# Side-chain swaps in an antibody Fv against a hemerythrin domain-containing protein

The target was a hemerythrin domain-containing protein from an Elusimicrobiota bacterium, possibly a single domain of it.

Target sequence: MSTATEQLLKDHKMVRKILEGFRTDNPRFPEILKTLQRVVLGHAWFEDEFLLPALKARPLIFKPFWVEISQEHEDIAALLALLRKTKLQERNPVEARVLTLRSLLDTHFAKEEDALFPLAEKVISEEGLTRMAVAMERRKNEVREVSKT

Starting Fv, with heavy (H:) and light (L:) chains each numbered sequentially: VH: EVQLLESGGGVVQPGGSLRLSCAASGFAINRSRMNWVRQAPGRGLEWVSAISSSGSRTYYADSVKGRFTISRDNSKNTLYLQMNSLRAEDTAVYYCAKQDFIIDDDGFVESPLYWGQGTLVTVSS VL: DIVMTQSPLSLPVTPGEPASISCRSSQSLLNDGGYSSLDWYLQKPGQSPQLLIYLVSNRFSGVPDRFSGSGSGTDFTLKISRVEAEDVGVYYCMQNSDFTLTFGQGTRLEIK

All structures and binding outcomes below were computed, and none was measured.

## 1. L:F99T

With L:F99T, the binder's predicted engagement with the target was severely impaired. In the starting design, L:F99 in CDR-L3 rested against the helical target residues P64 and V67 (target residues carry no prefix). The threonine mutant could not be placed on the target with confidence.

Proline and valine offer a nonpolar surface that a phenyl ring covers well. Threonine is much shorter and partly polar, so it probably left that patch exposed. The starting design remained the current lead.

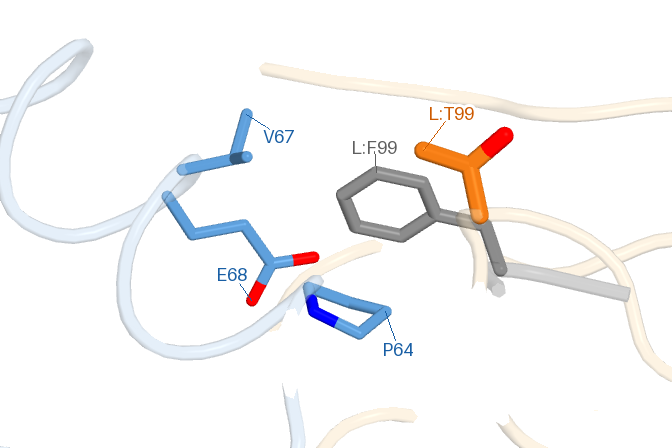
L:F99T beside P64, V67 and E68, with the old side chain in gray, the new one in orange and target residues in blue. Each close-up shows one of several predicted models, with close polar atoms joined by dashes; the description keeps to bonds found in a majority of the models.

## 2. H:R31L/L:G33D

The model indicated that H:R31L/L:G33D greatly weakened the interface. H:R31 in CDR-H1 had leaned on A110 and formed a salt bridge with D114, while L:G33 in CDR-L1 had only grazed P59. No dependable binding mode emerged for the mutant.

Leucine offered the carboxylate of D114 neither a charge nor a hydrogen bond. Aspartate put a charge near a proline and removed glycine's backbone freedom. Either swap could have done the damage, and both were dropped.

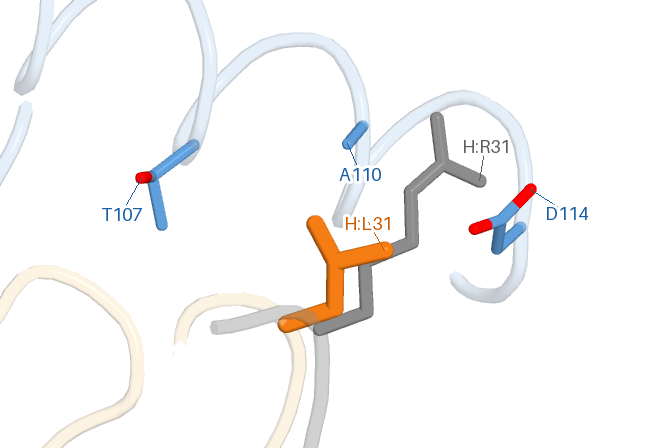
H:R31L with target residues T107, A110 and D114.

## 3. L:N31V

After L:N31V, the modelled interface was less stable. The asparagine in CDR-L1 had hydrogen-bonded to the backbone of I61, in a target loop. Valine kept no consistent contact, and H:F108 also lost its packing against neighboring F62.

Although I61 has a hydrophobic side chain, the binder was recognizing its polar backbone, to which a valine side chain cannot hydrogen-bond. That bond may also have helped align the target loop with CDR-H3. The current lead kept its asparagine.

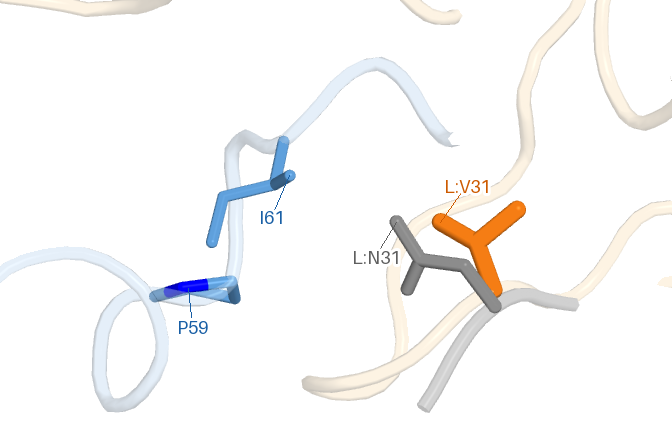
L:N31V with target residues P59 and I61.

## 4. H:D105Y

Incorporating H:D105Y left predicted affinity about the same. The aspartate in CDR-H3 had formed a salt bridge with K122, which tyrosine merely brushed. Elsewhere, H:N30 gained a hydrogen bond to D106 and H:S54 lost one to E72.

The salt bridge thus appeared dispensable, perhaps because water competes effectively for an exposed lysine. With no clear gain, the swap was not carried forward.

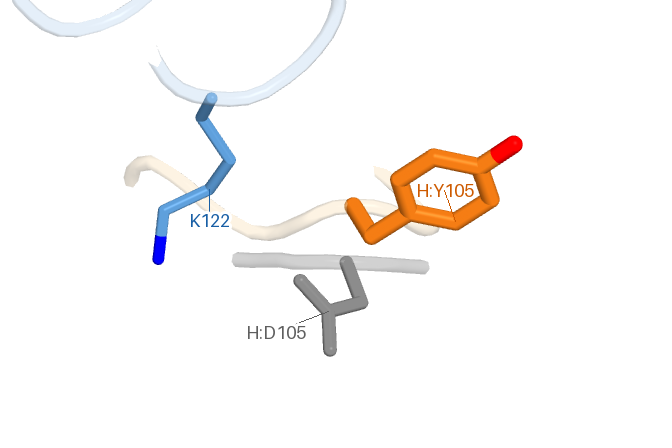
H:D105Y with target residue K122.

## 5. H:F108Y/L:F99I

When the binder took on H:F108Y/L:F99I, its expected engagement fell sharply. H:F108 in CDR-H3 had nestled among F62, F65 and L119, and L:F99 had covered P64 and V67. The mutant's position on the target was too uncertain to assign new contacts.

Tyrosine may have forced a hydroxyl into a hydrophobic cluster, where burying it would be costly. Isoleucine preserved hydrophobicity but lacked the reach and flat face of a ring. The two effects could not be separated, and the current lead stayed unchanged.

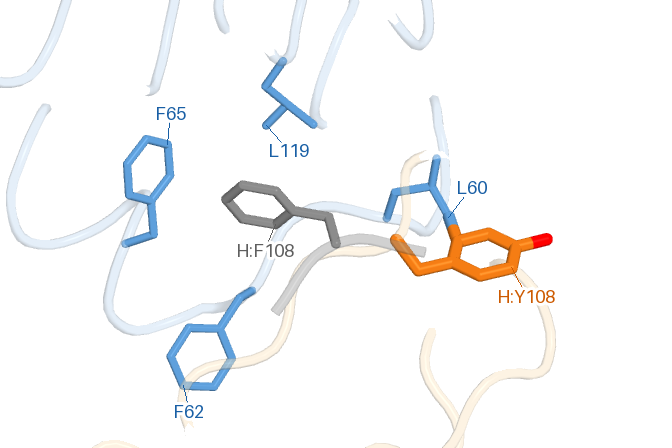
H:F108Y with target residues L60, F62, F65 and L119.

## 6. H:Y59F/L:Y35R

According to the model, H:Y59F/L:Y35R strengthened the interface. H:Y59 in CDR-H2 had made marginal contact with E68, and phenylalanine made no lasting contact. L:Y35 in CDR-L1 had lain against P59 and L60, whereas arginine only skimmed P59.

Both positions lost contact, so local interactions did not explain the gain. Elsewhere, H:I103 picked up packing with A115 and H:V109 with F62. H:N30 exchanged its packing on T107 for a backbone hydrogen bond to it, H:S54 lost its bond to E72, and H:R57 stopped packing against Q71.

The binder may have settled so that CDR-H3 fitted the hydrophobic surface better, though neither swap could be credited alone. This double mutant became the current lead.

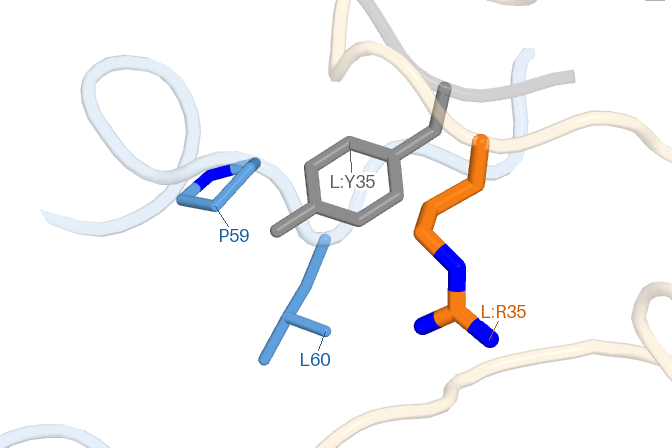
L:Y35R with target residues P59 and L60.

## 7. H:V109F

The interface after H:V109F was predicted to be far less stable. In the current lead, this CDR-H3 valine sat against F62, and the model found no convincing complex once it was replaced.

Pairing two aromatic rings can be favorable, but only where there is room. F62 already had several binder side chains around it, so a larger one plausibly crowded the site or distorted CDR-H3. Valine was retained.

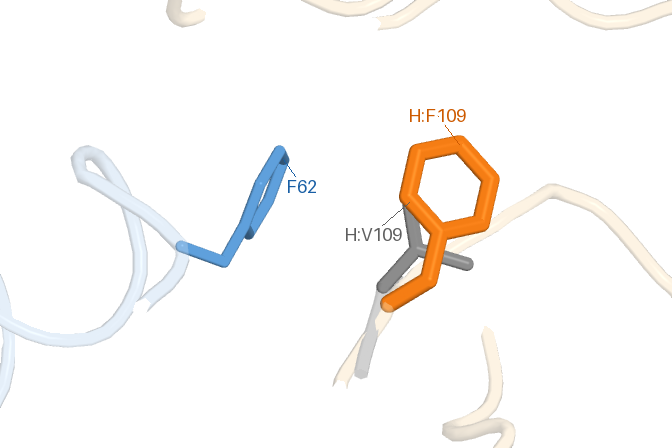
H:V109F with target residue F62.

## 8. L:D32I

Introducing L:D32I greatly reduced predicted affinity. The CDR-L1 aspartate had been only lightly in touch with I61, yet the isoleucine mutant yielded no reliable placement.

So slight a contact did not account for the loss. Aspartate often stabilizes turns, and a branched hydrophobic residue might have reshaped the loop that presented L:N31. The charge might also have complemented nearby K56 and R58, although no salt bridge was seen. The swap was discarded.

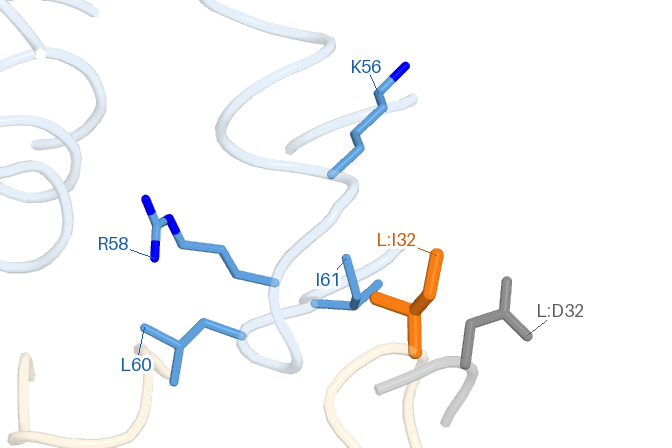
L:D32I, laid onto the earlier design's pose, with target residues K56, R58, L60 and I61.

## 9. H:D106E

With H:D106E in the binder, engagement was predicted to be roughly preserved. Both aspartate and glutamate at this CDR-H3 position made only glancing contact with L60. A close approach between the like charges of H:E110 and E68 disappeared, without any clear overall benefit.

The swap kept the charge and added a methylene at what seemed to be the rim of the interface, where extra length is easily accommodated. The current lead kept aspartate.

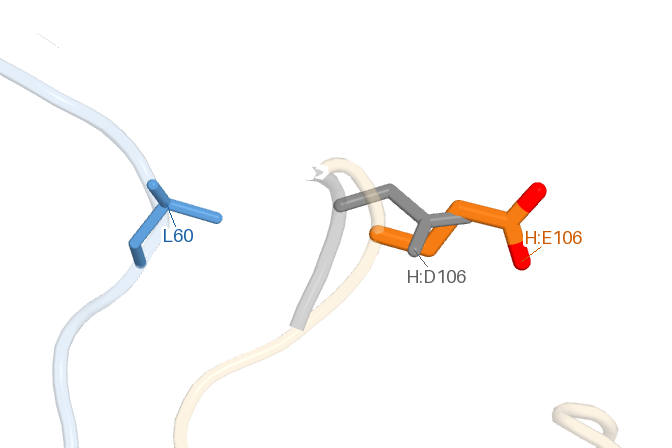
H:D106E with target residue L60.

## 10. H:I103Y/L:F99Y

In the model, H:I103Y/L:F99Y weakened the interface drastically. H:I103 in CDR-H3 had fitted against A115 and L119, and L:F99 in the current lead lay along P64, V67 and E68. The mutant had no well-defined bound arrangement.

Tyrosine may have been too bulky for the isoleucine's place on the helix, or its hydroxyl may have been unwelcome at L:99. Every mutant that replaced L:F99 had fared badly, but only threonine was tested alone. Neither tyrosine was kept.

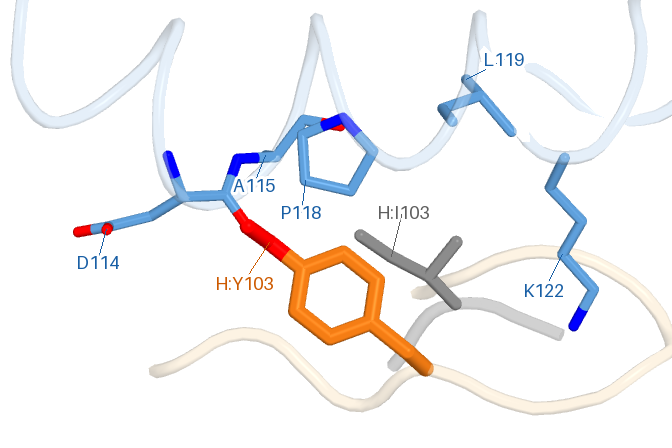
H:I103Y with target residues D114, A115, P118, L119 and K122.

## 11. H:F108M

Following H:F108M, the computed interface was about as stable as before. Phenylalanine had contacted F62, F65, A115 and L119, and methionine held all of these except F62. The salt bridges from H:R31 to D114 and from H:D105 to K122 were also lost.

Methionine is large, nonpolar and flexible, so it could probably fill much of the same space. Aromaticity therefore seemed optional here, and the lost salt bridges again carried little apparent cost. The current lead nevertheless stayed as it was.

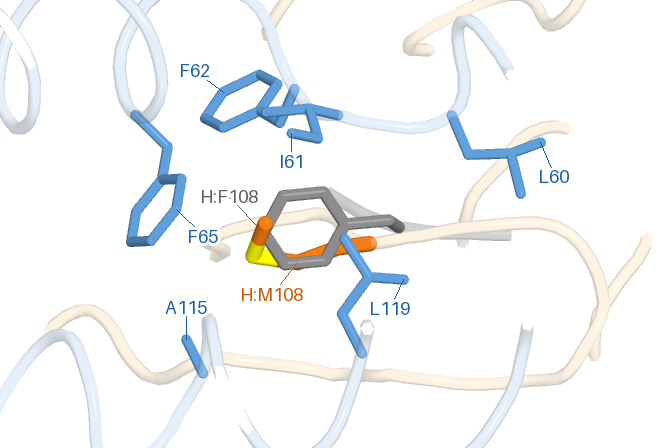
H:F108M with target residues L60, I61, F62, F65, A115 and L119.

## 12. H:F101S

Incorporating H:F101S cut predicted affinity steeply. This CDR-H3 ring had spanned F65 and A115, and without it the model could not settle on a bound position.

Alanine's small side chain leaves room on a helix for a bulky partner, and F65 supplies an aromatic neighbor. Serine likely left a cavity there and put a polar group against nonpolar surface. The swap was rejected.

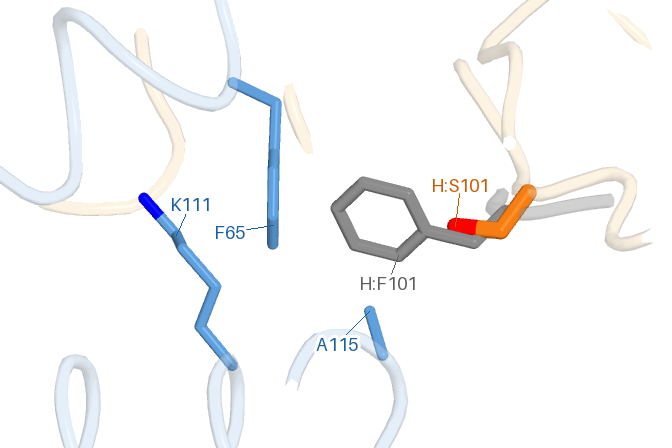
H:F101S with target residues F65, K111 and A115.

## 13. H:R31N

Once the binder carried H:R31N, its predicted engagement was enhanced. Arginine had rested on A110 and formed a salt bridge with D114. Asparagine kept the A110 contact, lay against D114 and hydrogen-bonded to it. The framework residue H:N74 gained a hydrogen bond to T107, while H:N30 lost its backbone bond to that residue.

A short, neutral amide can donate a hydrogen bond to a carboxylate with less loss of flexibility than arginine, and it may have let CDR-H1 sit more snugly on the helix. This mutant became the current lead.

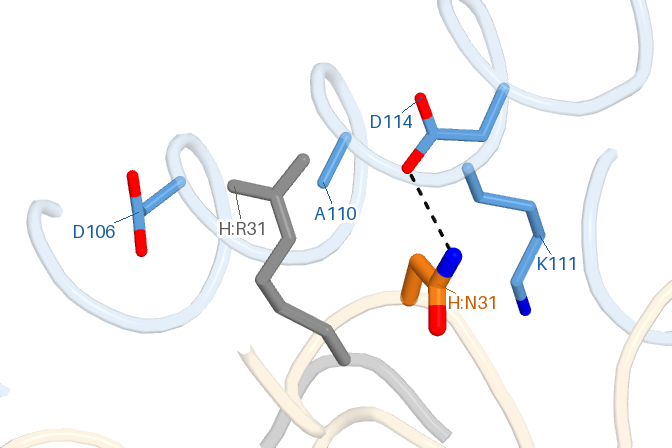
H:R31N with target residues D106, A110, K111 and D114.

## 14. H:N31D

The model suggested that H:N31D severely weakened the interface. The asparagine had contacted A110 and hydrogen-bonded to D114, whereas the aspartate mutant gave no trustworthy complex.

The two side chains are almost the same size, which pointed to chemistry as the cause. Aspartate removed the donor and would have faced D114 with another negative charge. This reading also fitted the earlier variants, since arginine could donate a hydrogen bond and leucine could not. The current lead kept H:N31.

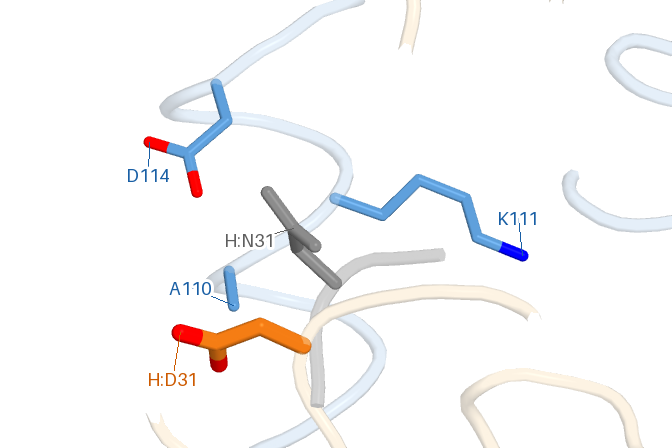
H:N31D, laid onto the earlier design's pose, with target residues A110, K111 and D114.

## 15. H:R33M/H:S54T

The interface after H:R33M/H:S54T was predicted to be about as stable as before. H:R33 in CDR-H1 had formed a salt bridge with E68 in the starting design but hardly reached it in the current lead, and methionine did no more. In CDR-H2, H:S54 had contacted T107, and threonine extended this packing to E72 and L104. H:N30 lost its hydrogen bond to D106.

The arginine probably had little left to lose, and any benefit from threonine's methyl group may have been offset by the lost bond. The pair was not adopted.

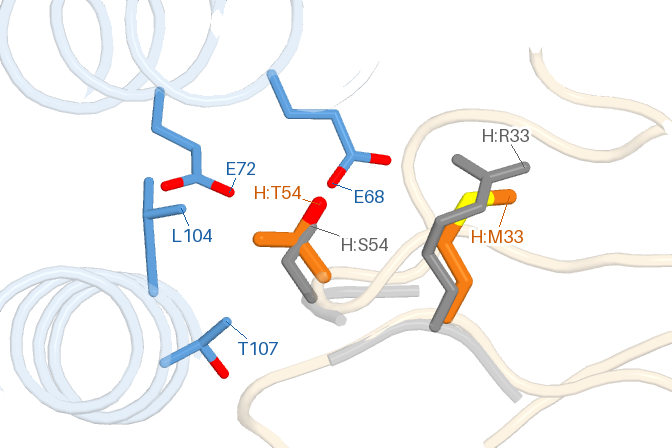
H:S54T and H:R33M with target residues E68, E72, L104 and T107.

## 16. The final design and what the target wanted

The best design overall was the mutant from section 13, which carried H:R31N/H:Y59F/L:Y35R. It was predicted to bind far better than the starting design, with moderate confidence in the modelled interface.

Final sequence: VH: EVQLLESGGGVVQPGGSLRLSCAASGFAINNSRMNWVRQAPGRGLEWVSAISSSGSRTFYADSVKGRFTISRDNSKNTLYLQMNSLRAEDTAVYYCAKQDFIIDDDGFVESPLYWGQGTLVTVSS VL: DIVMTQSPLSLPVTPGEPASISCRSSQSLLNDGGRSSLDWYLQKPGQSPQLLIYLVSNRFSGVPDRFSGSGSGTDFTLKISRVEAEDVGVYYCMQNSDFTLTFGQGTRLEIK

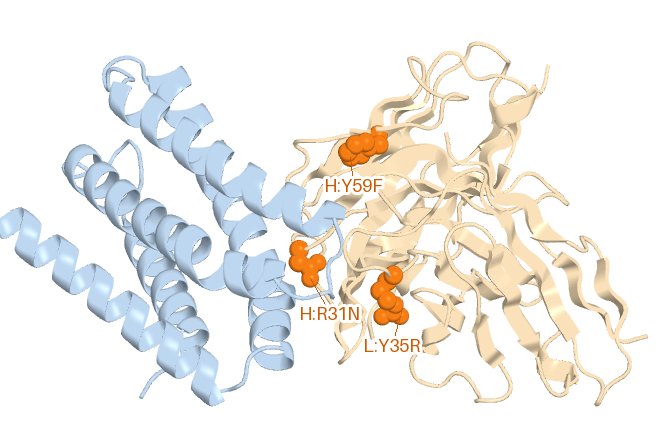
The whole final complex, with the target in pale blue, the binder in pale orange and the side chains that differ from the start as orange spheres.

The predictions favored well-fitted nonpolar side chains over the target surface formed by F62, P64, F65, V67, A115 and L119. That meant phenylalanine at H:101 and L:99, a large hydrophobe such as phenylalanine or methionine at H:108, and a compact valine at H:109. Isoleucine fitted at H:103, although it was never varied alone.

Around this core, they favored asparagine at H:31 for D114 and at L:31 for the I61 backbone, with aspartate retained at L:32. H:F59 and L:R35 were supported only as a pair. The salt bridges to D114 and K122 appeared optional, and H:105 and H:106 tolerated the swaps tried.

The predictions argued against small polar residues in place of H:F101 or L:F99, a bulky ring at H:109, the hydrophobic swaps at L:31 and L:32, and a negative charge facing D114. Tyrosines in the core were also suspect, though they were only tested alongside other swaps.